Side-chain substitutions in a minibinder against UbiT

The target is UbiT, a ubiquinone biosynthesis accessory factor from Neiella; the sequence used here may be one domain of the protein. Its binding site is mostly helical and hydrophobic, rich in leucine and edged with charged residues. The binder has 63 residues and meets the site with two helices. All structures and changes in binding described here are computed, not measured.

Target sequence: MLKSILHRAVMQAPKVLRLPIQTLPFHWYSRPLQLALQQLLQEQLADGELDFLEQRTLQVDVSDLSLSFIITLTDEQLQVLPPSVDADVVFAGESADLLLVAARRTDPDTLFFRRKLSISGDTELGLAAKNMLDAVDWEQLPKLLITMLDKTAALVEQAQLAEQSSTSQAQSAQA

Starting binder: QEDRRRFRELAFAFFLGSLSLAEMIFESKSEEEREKWEEFFEEFFEVMEEELKEELERMRREQ

Co-folded model of the target and the binder:
Amino acid sequence: MLKSILHRAVMQAPKVLRLPIQTLPFHWYSRPLQLALQQLLQEQLADGELDFLEQRTLQVDVSDLSLSFIITLTDEQLQVLPPSVDADVVFAGESADLLLVAARRTDPDTLFFRRKLSISGDTELGLAAKNMLDAVDWEQLPKLLITMLDKTAALVEQAQLAEQSSTSQAQSAQA
Amino acid sequence: QEDRRRFRELAFAFFLGSLSLAEMIFESKSEEEREKWEEFFEEFFEVMEEELKEELERMRREQ
Repeated sequence: MLKSILHRAVMQAPKVLRLPIQTLPFHWYSRPLQLALQQLLQEQLADGELDFLEQRTLQVDVSDLSLSFIITLTDEQLQVLPPSVDADVVFAGESADLLLVAARRTDPDTLFFRRKLSISGDTELGLAAKNMLDAVDWEQLPKLLITMLDKTAALVEQAQLAEQSSTSQAQSAQA
Repeated sequence: QEDRRRFRELAFAFFLGSLSLAEMIFESKSEEEREKWEEFFEEFFEVMEEELKEELERMRREQ
């Protein structure tokens, strides 16, 4: 009886998450993001290496999903806030590239070089924010989450290869 | 395009949902509560992985 109820709840969660992500209330994902960032950056936070975010705003744009949020530091705690038109610096990238970074399948510097990630706004703050991203220790995540990220990233890579193969075949056929 | 966006939305939603579940496991106050959330996490992951594979296969058929 209890296991059956829990099983039905698990089966309903994907249906809720299938809604366009930009229609979900912000607080549904902001708190989990905030806690994950706090755990991933706890050493940098303790060392004062994140002080550049004090009273400053770093906006993250997941451009292909029209999803945005702000990271800031208040009273030595990282916070995730709704987006603003006046963010001090904006990181932008597509969901697949960001997931592959989190899964350690791709290097942020390579993505910046290929213009898959971009920074705009305050230059000095942008460099500090890029260094923060480079310092993330993804192995601090719980092992179940690391396993999920690895498997999801594998599927994301397969989706990217399928898209590239279709484009290359069409281009070759025209030649 | 719509199928590519649909897959990406599902993958990112799966990631966000997994963060929420990991939080529940981390904040559990007893071993019994933690085991319930870990079992839920594993079932959620299996369902979401299958849905992602189905969406990926749909993308391949339409290409």

Each design alters the running best, initially the starting binder, and is compared with it. Substituted residues always belong to the binder.

Design 1. Asparagine goes in place of Phe7, alanine in place of Leu10 and tyrosine in place of Met48. Phe7 lies against the target's Leu155, Val156 and Ala159, Leu10 grazes its Arg18, and Met48 has no steady partner. If the binder is given these substitutions, it is predicted to bind far worse. No reliable pose emerges. A small amide is probably a poor match for the phenyl ring's hydrophobic patch, though any of the three could be responsible.

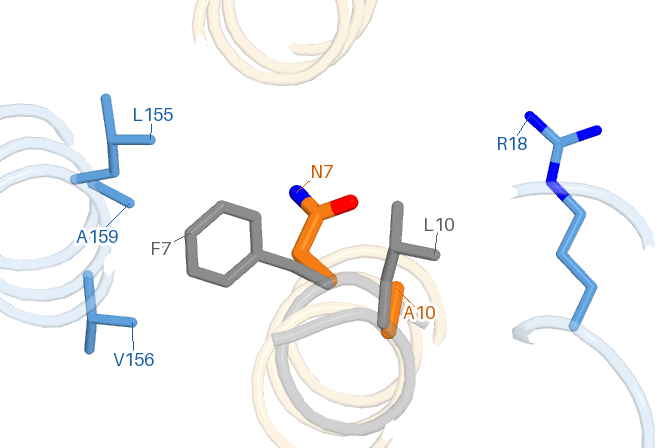
Asparagine in place of Phe7 and alanine in place of Leu10 near target Arg18, Leu155, Val156 and Ala159, with old side chains gray, new ones orange and target residues blue. Only one of the repeated predictions is pictured each time, with dashes for its possible hydrogen bonds; some don't hold up in repeat predictions, and the text doesn't count them.

Design 2. Asparagine goes in place of Gln63, the binder's last residue, which rests against target Ser166. All told, the variant is predicted to bind more strongly, and it becomes the running best. The shorter amide only brushes Ser166, so the contacts do not explain the gain.

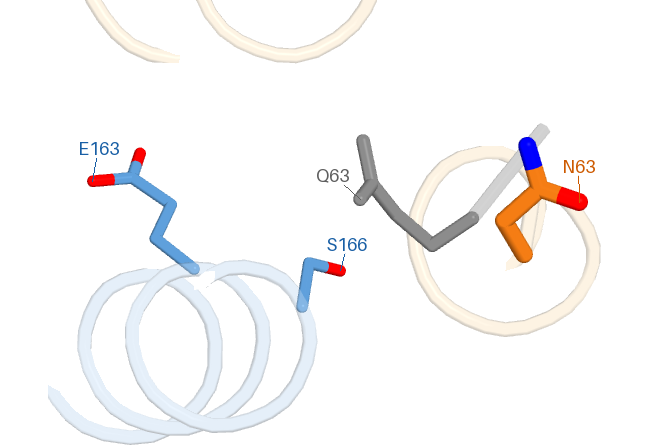
Asparagine in place of Gln63, with target Glu163 and Ser166.

Design 3. Leucine goes in place of Lys53, which touches target Leu155 from the second helix. Where this substitution is made, predicted affinity slips. Leucine keeps the contact, and the binder's Leu10, Leu19 and Trp37 gain contact with target Leu17, Pro32 and Leu6, respectively. Nothing in this added packing accounts for the loss.

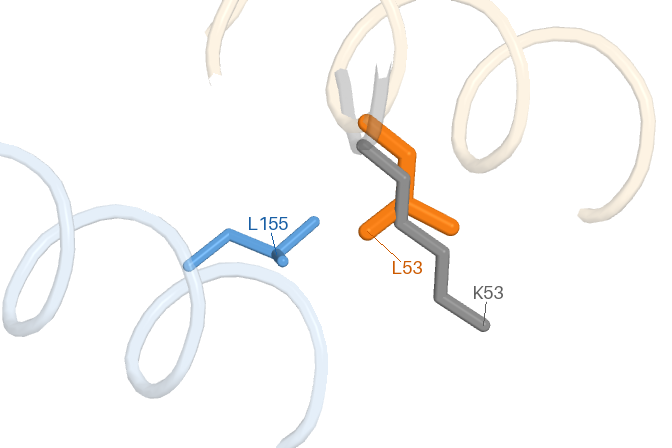
Leucine in place of Lys53, with target Leu155.

Design 4. Lysine goes in place of Glu9, a first-helix residue lying against target Leu65. Modelled with the target, the variant is seemingly a far weaker binder. It cannot be placed with confidence. Target Arg18 is nearby, so this spot may favor a negative charge over a positive one.

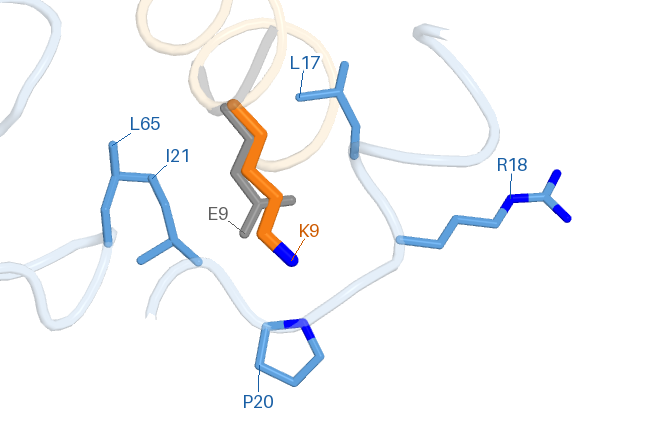
Lysine in place of Glu9, with target Leu17, Arg18, Pro20, Ile21 and Leu65.

Design 5. Glycine goes in place of Arg8, glutamine in place of Phe14 and aspartate in place of Glu55. Arg8 forms salt bridges with target Asp64, Glu94 and Glu163, Phe14 meets target Met148 and Thr152, and Glu55 has no steady partner. For this variant, predicted binding deteriorates. Gly8 only skims target Ser95, and binder Arg5 loses its hydrogen bond to the target's Asp64 backbone. Gln14 stays against Met148 and hydrogen-bonds to Thr152, while Asp55 pairs with target Arg18. These gains may be too small to repay the lost arginine bridges.

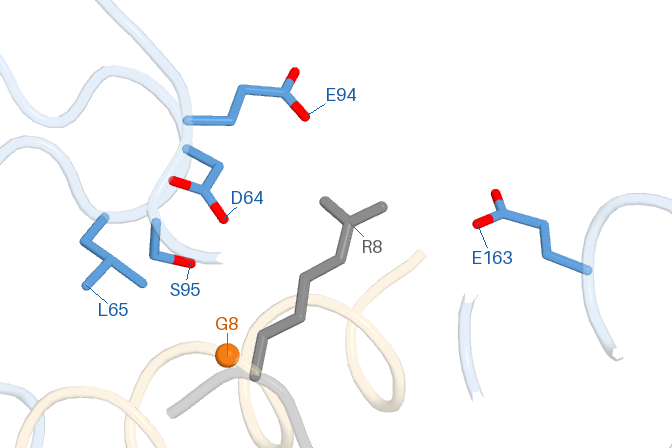
Glycine in place of Arg8, with target Asp64, Leu65, Glu94, Ser95 and Glu163.

Design 6. Aspartate goes in place of Glu23, glutamine in place of Glu43 and valine in place of Leu56. Glu23 touches the target's Pro32 and Leu35, Glu43 its Val10, and Leu56 its Gln158 and Ala159. If the binder is given these substitutions, it is expected to bind worse. Gln43 keeps its contact, but Asp23 retains only Leu35 and Val56 only Gln158. Shorter reach is a plausible cause, although neither shortening is tested alone.

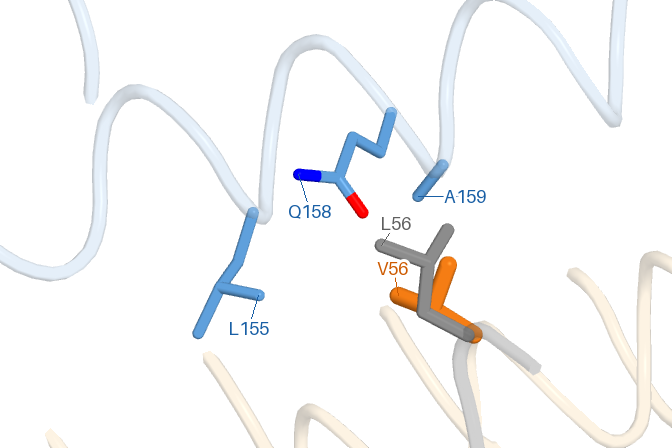
Valine in place of Leu56, with target Leu155, Gln158 and Ala159.

Design 7. Asparagine goes in place of Arg4, valine in place of Arg8 and tryptophan in place of Ser18. Arg4 touches target Glu163, Arg8 bridges to the same acid and to Asp64 and Glu94, and Ser18 lies against target Met148. All told, the variant is predicted to bind far more weakly. Its position on the target is uncertain. Two positive charges leave an acidic patch, and a bulky ring may crowd Met148; either could be costly.

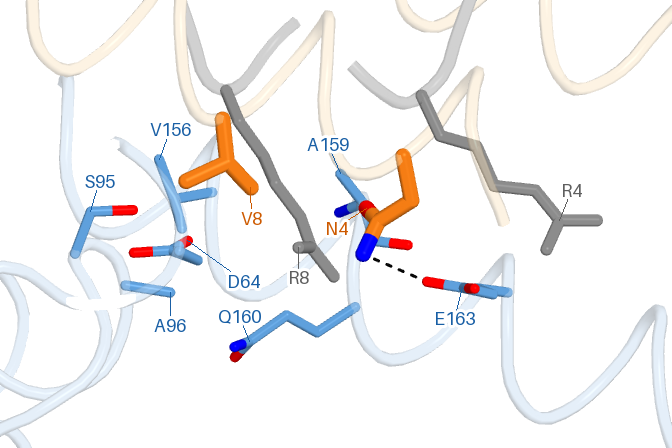
Valine in place of Arg8 and asparagine in place of Arg4, with target residues including Asp64, Ser95 and Glu163.

Design 8. Valine goes in place of Glu9, and lysine in place of both Glu23 and Glu27. Glu9 meets target Leu65, Glu23 meets target Pro32 and Leu35, and Glu27 has no steady contact. Where these substitutions are made, computed affinity falls sharply. No dependable complex results. The acid at position 9 is again missing, and the lysines may also be repelled by target Arg31.

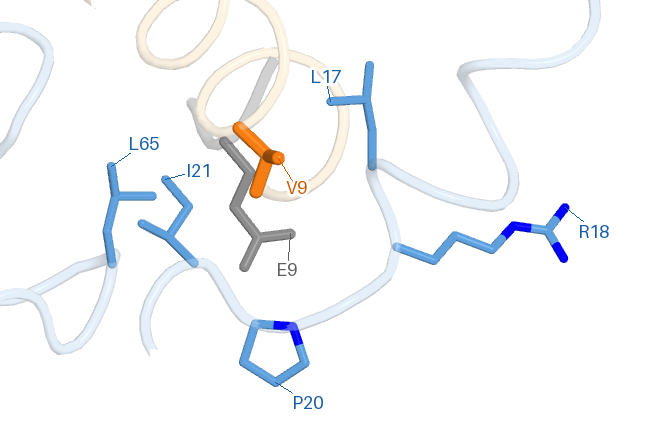
Valine in place of Glu9, with target Leu17, Arg18, Pro20, Ile21 and Leu65.

Design 9. Threonine goes in place of Phe7, and arginine in place of both Glu9 and Glu43. Phe7 covers the target's Leu155, Val156 and Ala159, while the glutamates touch its Leu65 and Val10, respectively. Modelled with the target, the variant appears a much weaker binder. Its pose is unresolved. Lost aromatic packing and reversed charges are both plausible causes.

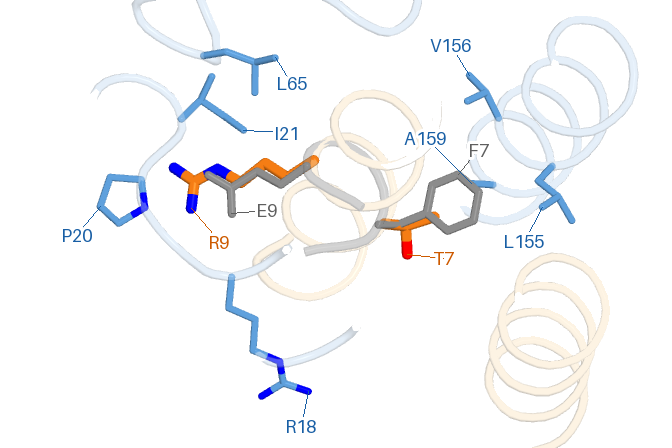
Threonine in place of Phe7 and arginine in place of Glu9, with target residues including Arg18, Leu65, Leu155 and Val156.

Design 10. Methionine goes in place of Phe7, histidine in place of Arg8 and leucine in place of Ala13. Phe7 sits on the target's Leu155 patch, Arg8 pairs with its acids, and Ala13 lightly touches its Leu17 and Ile21. For this variant, predicted binding deteriorates severely. No convincing pose is found. Methionine lacks the ring, histidine is mostly uncharged, and leucine may not fit where alanine does, but these effects cannot be separated.

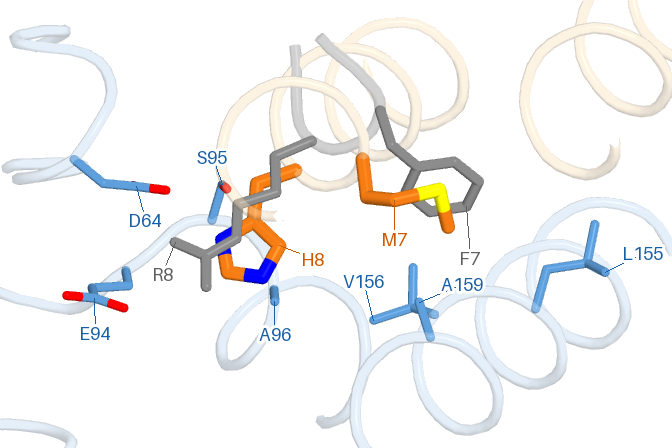
Histidine in place of Arg8 and methionine in place of Phe7, with target residues including Asp64, Glu94, Leu155 and Val156.

Design 11. Arginine alone goes in place of Glu9, the neighbor of target Leu65. If the binder is given this substitution, it is predicted to bind far worse. Arg9 lies against target Ile21 instead, and binder Phe44 gains contact with target Ala13. This change alone could account for the result of design 9. Lysine, valine and arginine all remove the acid, suggesting that its charge matters, perhaps because of target Arg18.

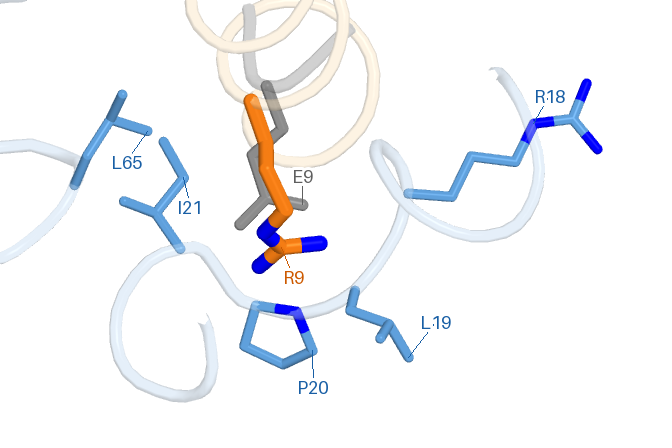
Arginine in place of Glu9, with target Arg18, Leu19, Pro20, Ile21 and Leu65.

Design 12. Leucine goes in place of Phe44, which grazes target Val10 and Leu17. All told, the variant is expected to bind more weakly. Leu44 brushes target Val10 and Ala13. Some contacts form elsewhere, but binder Val47 loses target Val10 and Met11, and binder Leu19 loses target Leu145. The ring may help position its neighbors despite its light direct contact.

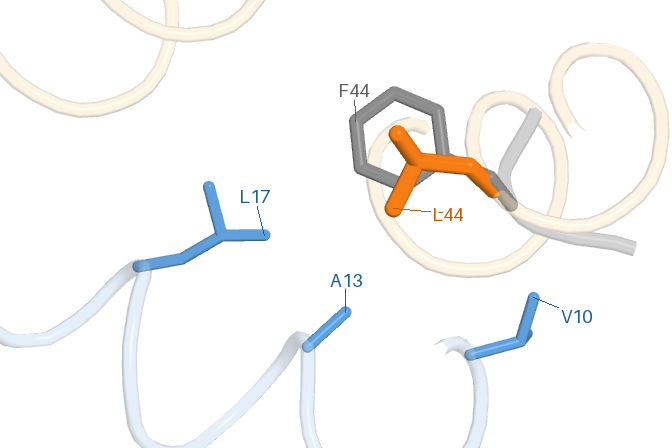
Leucine in place of Phe44, with target Val10, Ala13 and Leu17.

Design 13. Methionine goes in place of Phe45, leucine in place of Lys53 and isoleucine in place of Glu55. Phe45 meets target Met148 and Lys151, Lys53 meets target Leu155, and Glu55 has no steady partner. Where these substitutions are made, predicted affinity climbs steeply, and all three pass into the new running best. Met45 lies against target Thr147 and Met148, Leu53 keeps Leu155, and Ile55 makes no steady contact. The binder's Glu38, Phe40 and Phe41 gain target Leu144, Ala9 and Leu145, respectively. Flexible methionine may let the helix settle closer. Leu53 alone was unfavorable, so the gain presumably needs one or both of its companions, though neither is isolated.

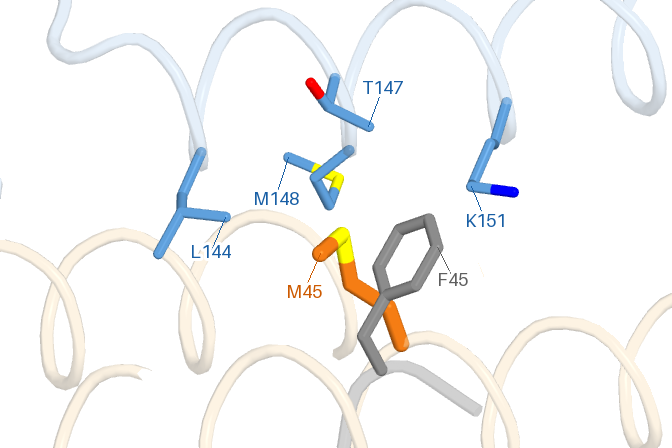
Methionine in place of Phe45, with target Leu144, Thr147, Met148 and Lys151.

Design 14. Methionine goes in place of Leu53, beside target Leu155. Modelled with the target, the variant is seemingly no different as a binder, and leucine stays. Methionine makes the same contact, which apparently tolerates either hydrophobic shape.

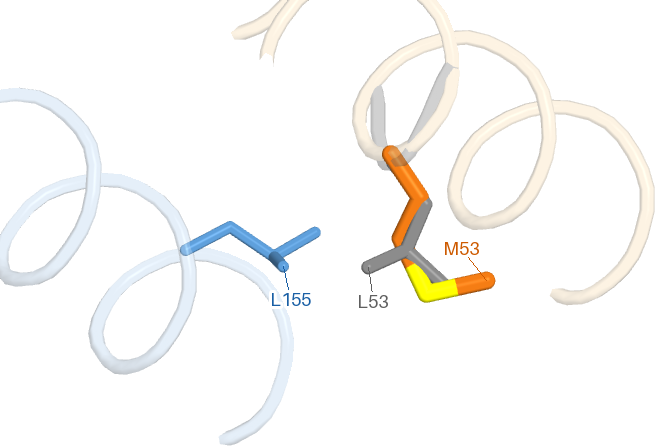
Methionine in place of Leu53, with target Leu155.

Design 15. Isoleucine goes in place of Phe40, leucine in place of Phe41 and tyrosine in place of Glu42. Phe40 covers the target's Leu6, Ala9 and Val10, Phe41 covers its Leu144, Leu145 and Met148, and Glu42 skims Leu144. For this variant, computed binding deteriorates greatly. Ile40 merely brushes target His7 and Val10, and Leu41 keeps only Leu144. Tyr42 also meets Leu144, but probably cannot replace the surface that the two phenyl rings buried.

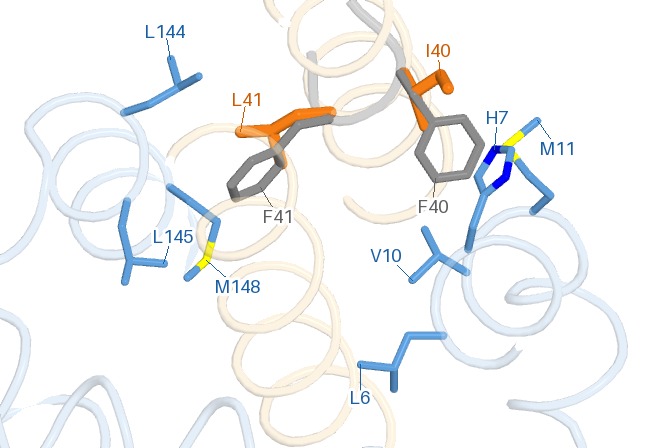
Isoleucine in place of Phe40 and leucine in place of Phe41, with target residues including Leu6, Val10, Leu144, Leu145 and Met148.

Design 16. Glutamine goes in place of Arg4, valine in place of Leu52 and isoleucine in place of Leu56. Arg4 touches target Glu163 and hydrogen-bonds to target Ser166; the leucines meet target Leu155, Gln158 and Ala159. If the binder is given these substitutions, it is predicted to bind far worse. No trustworthy pose remains. Valine and isoleucine branch near the backbone and suit helices less than leucine, and the lost charge may contribute too.

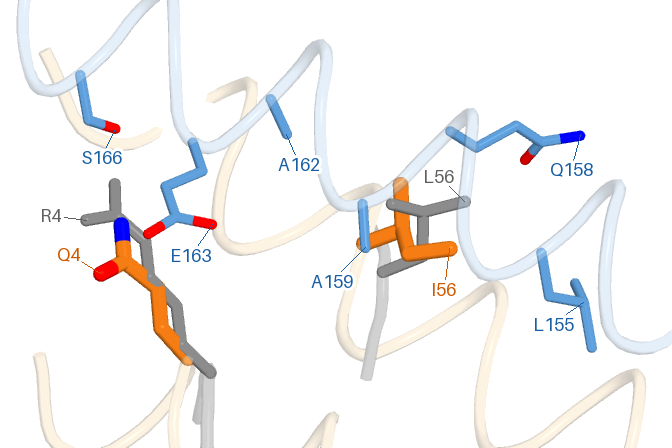
Isoleucine in place of Leu56 and glutamine in place of Arg4, with target residues including Gln158, Ala159, Glu163 and Ser166.

Design 17. Leucine goes in place of Phe15, which contacts target Leu99, Met148 and Leu149. All told, the variant is predicted to bind about the same, and phenylalanine is retained. Leu15 keeps Leu99 and Met148 but not Leu149, and binder Phe40 loses target Ala9. A smaller hydrophobic side chain seems sufficient here.

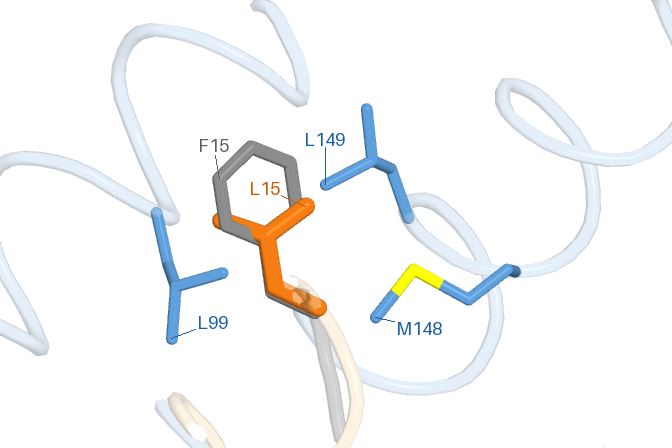
Leucine in place of Phe15, with target Leu99, Met148 and Leu149.

Design 18. Lysine goes in place of Glu23, phenylalanine in place of Glu51 and tyrosine in place of Arg60. Glu23 lies along the target's Pro32 and Leu35 and pairs with its Arg31, Glu51 pairs with its Arg18, and Arg60 hydrogen-bonds to its Gln158. Where these substitutions are made, predicted affinity drops steeply. The binder cannot be reliably positioned. Removing these polar interactions and setting lysine beside Arg31 may together explain the loss.

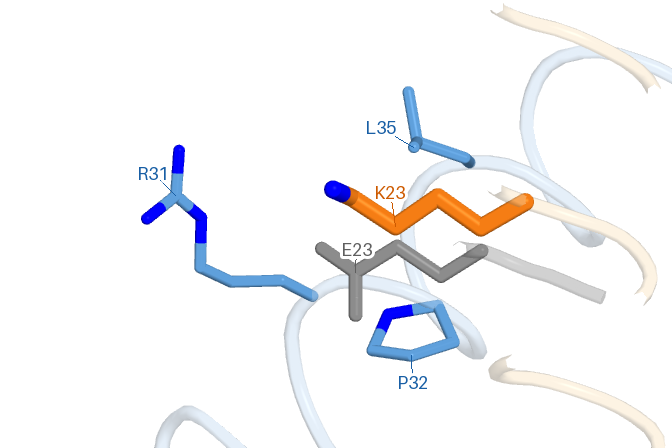
Lysine in place of Glu23, with target Arg31, Pro32 and Leu35.

The best overall is design 13, which carries Met45, Leu53, Ile55 and Asn63. It is predicted to bind far better than the starting binder, with a confidently modelled interface.

Final binder: QEDRRRFRELAFAFFLGSLSLAEMIFESKSEEEREKWEEFFEEFMEVMEEELLEILERMRREN

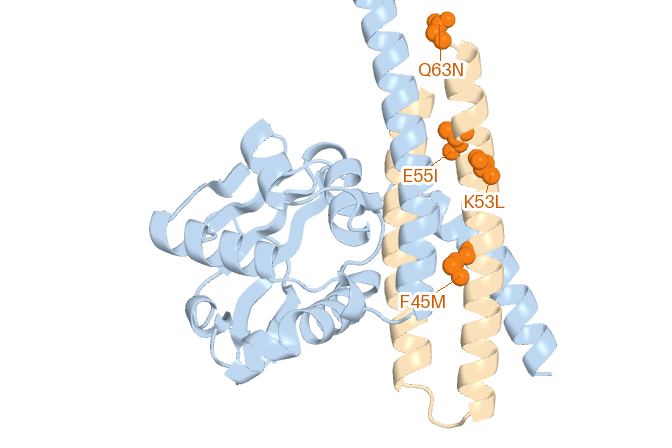
The final complex, with the target pale blue, the binder pale orange and side chains that differ from the start as orange spheres.

The predictions favor a broad hydrophobic face on both binder helices. Phe7 covers the target's Leu155 patch, Phe40 its Leu6 and Val10, and Phe41 its Leu144, Leu145 and Met148; the case for these rings rests on combined substitutions, whereas Phe44 is preferred to leucine in a direct comparison. Binder Phe12, Leu16 and Leu19 also pack into the site but are never varied. Position 15 accepts phenylalanine or leucine. Met45, Leu53 and Ile55 are favored as a set, within which methionine serves equally at 53, and asparagine is preferred to glutamine at 63.

Around this face, the predictions favor complementary charges. The clearest requirement is glutamate at binder position 9. Grouped substitutions also support binder Arg4 and Arg8 facing the target's Glu163 region, Glu23 and Glu27 facing its Arg31, and Glu51 facing its Arg18. The changes to avoid are a positive charge at position 9 and, less certainly, lysine near target Arg31, loss of the arginines at 4 and 8, smaller side chains at 7, 40 and 41, and valine or isoleucine in place of Leu52 and Leu56.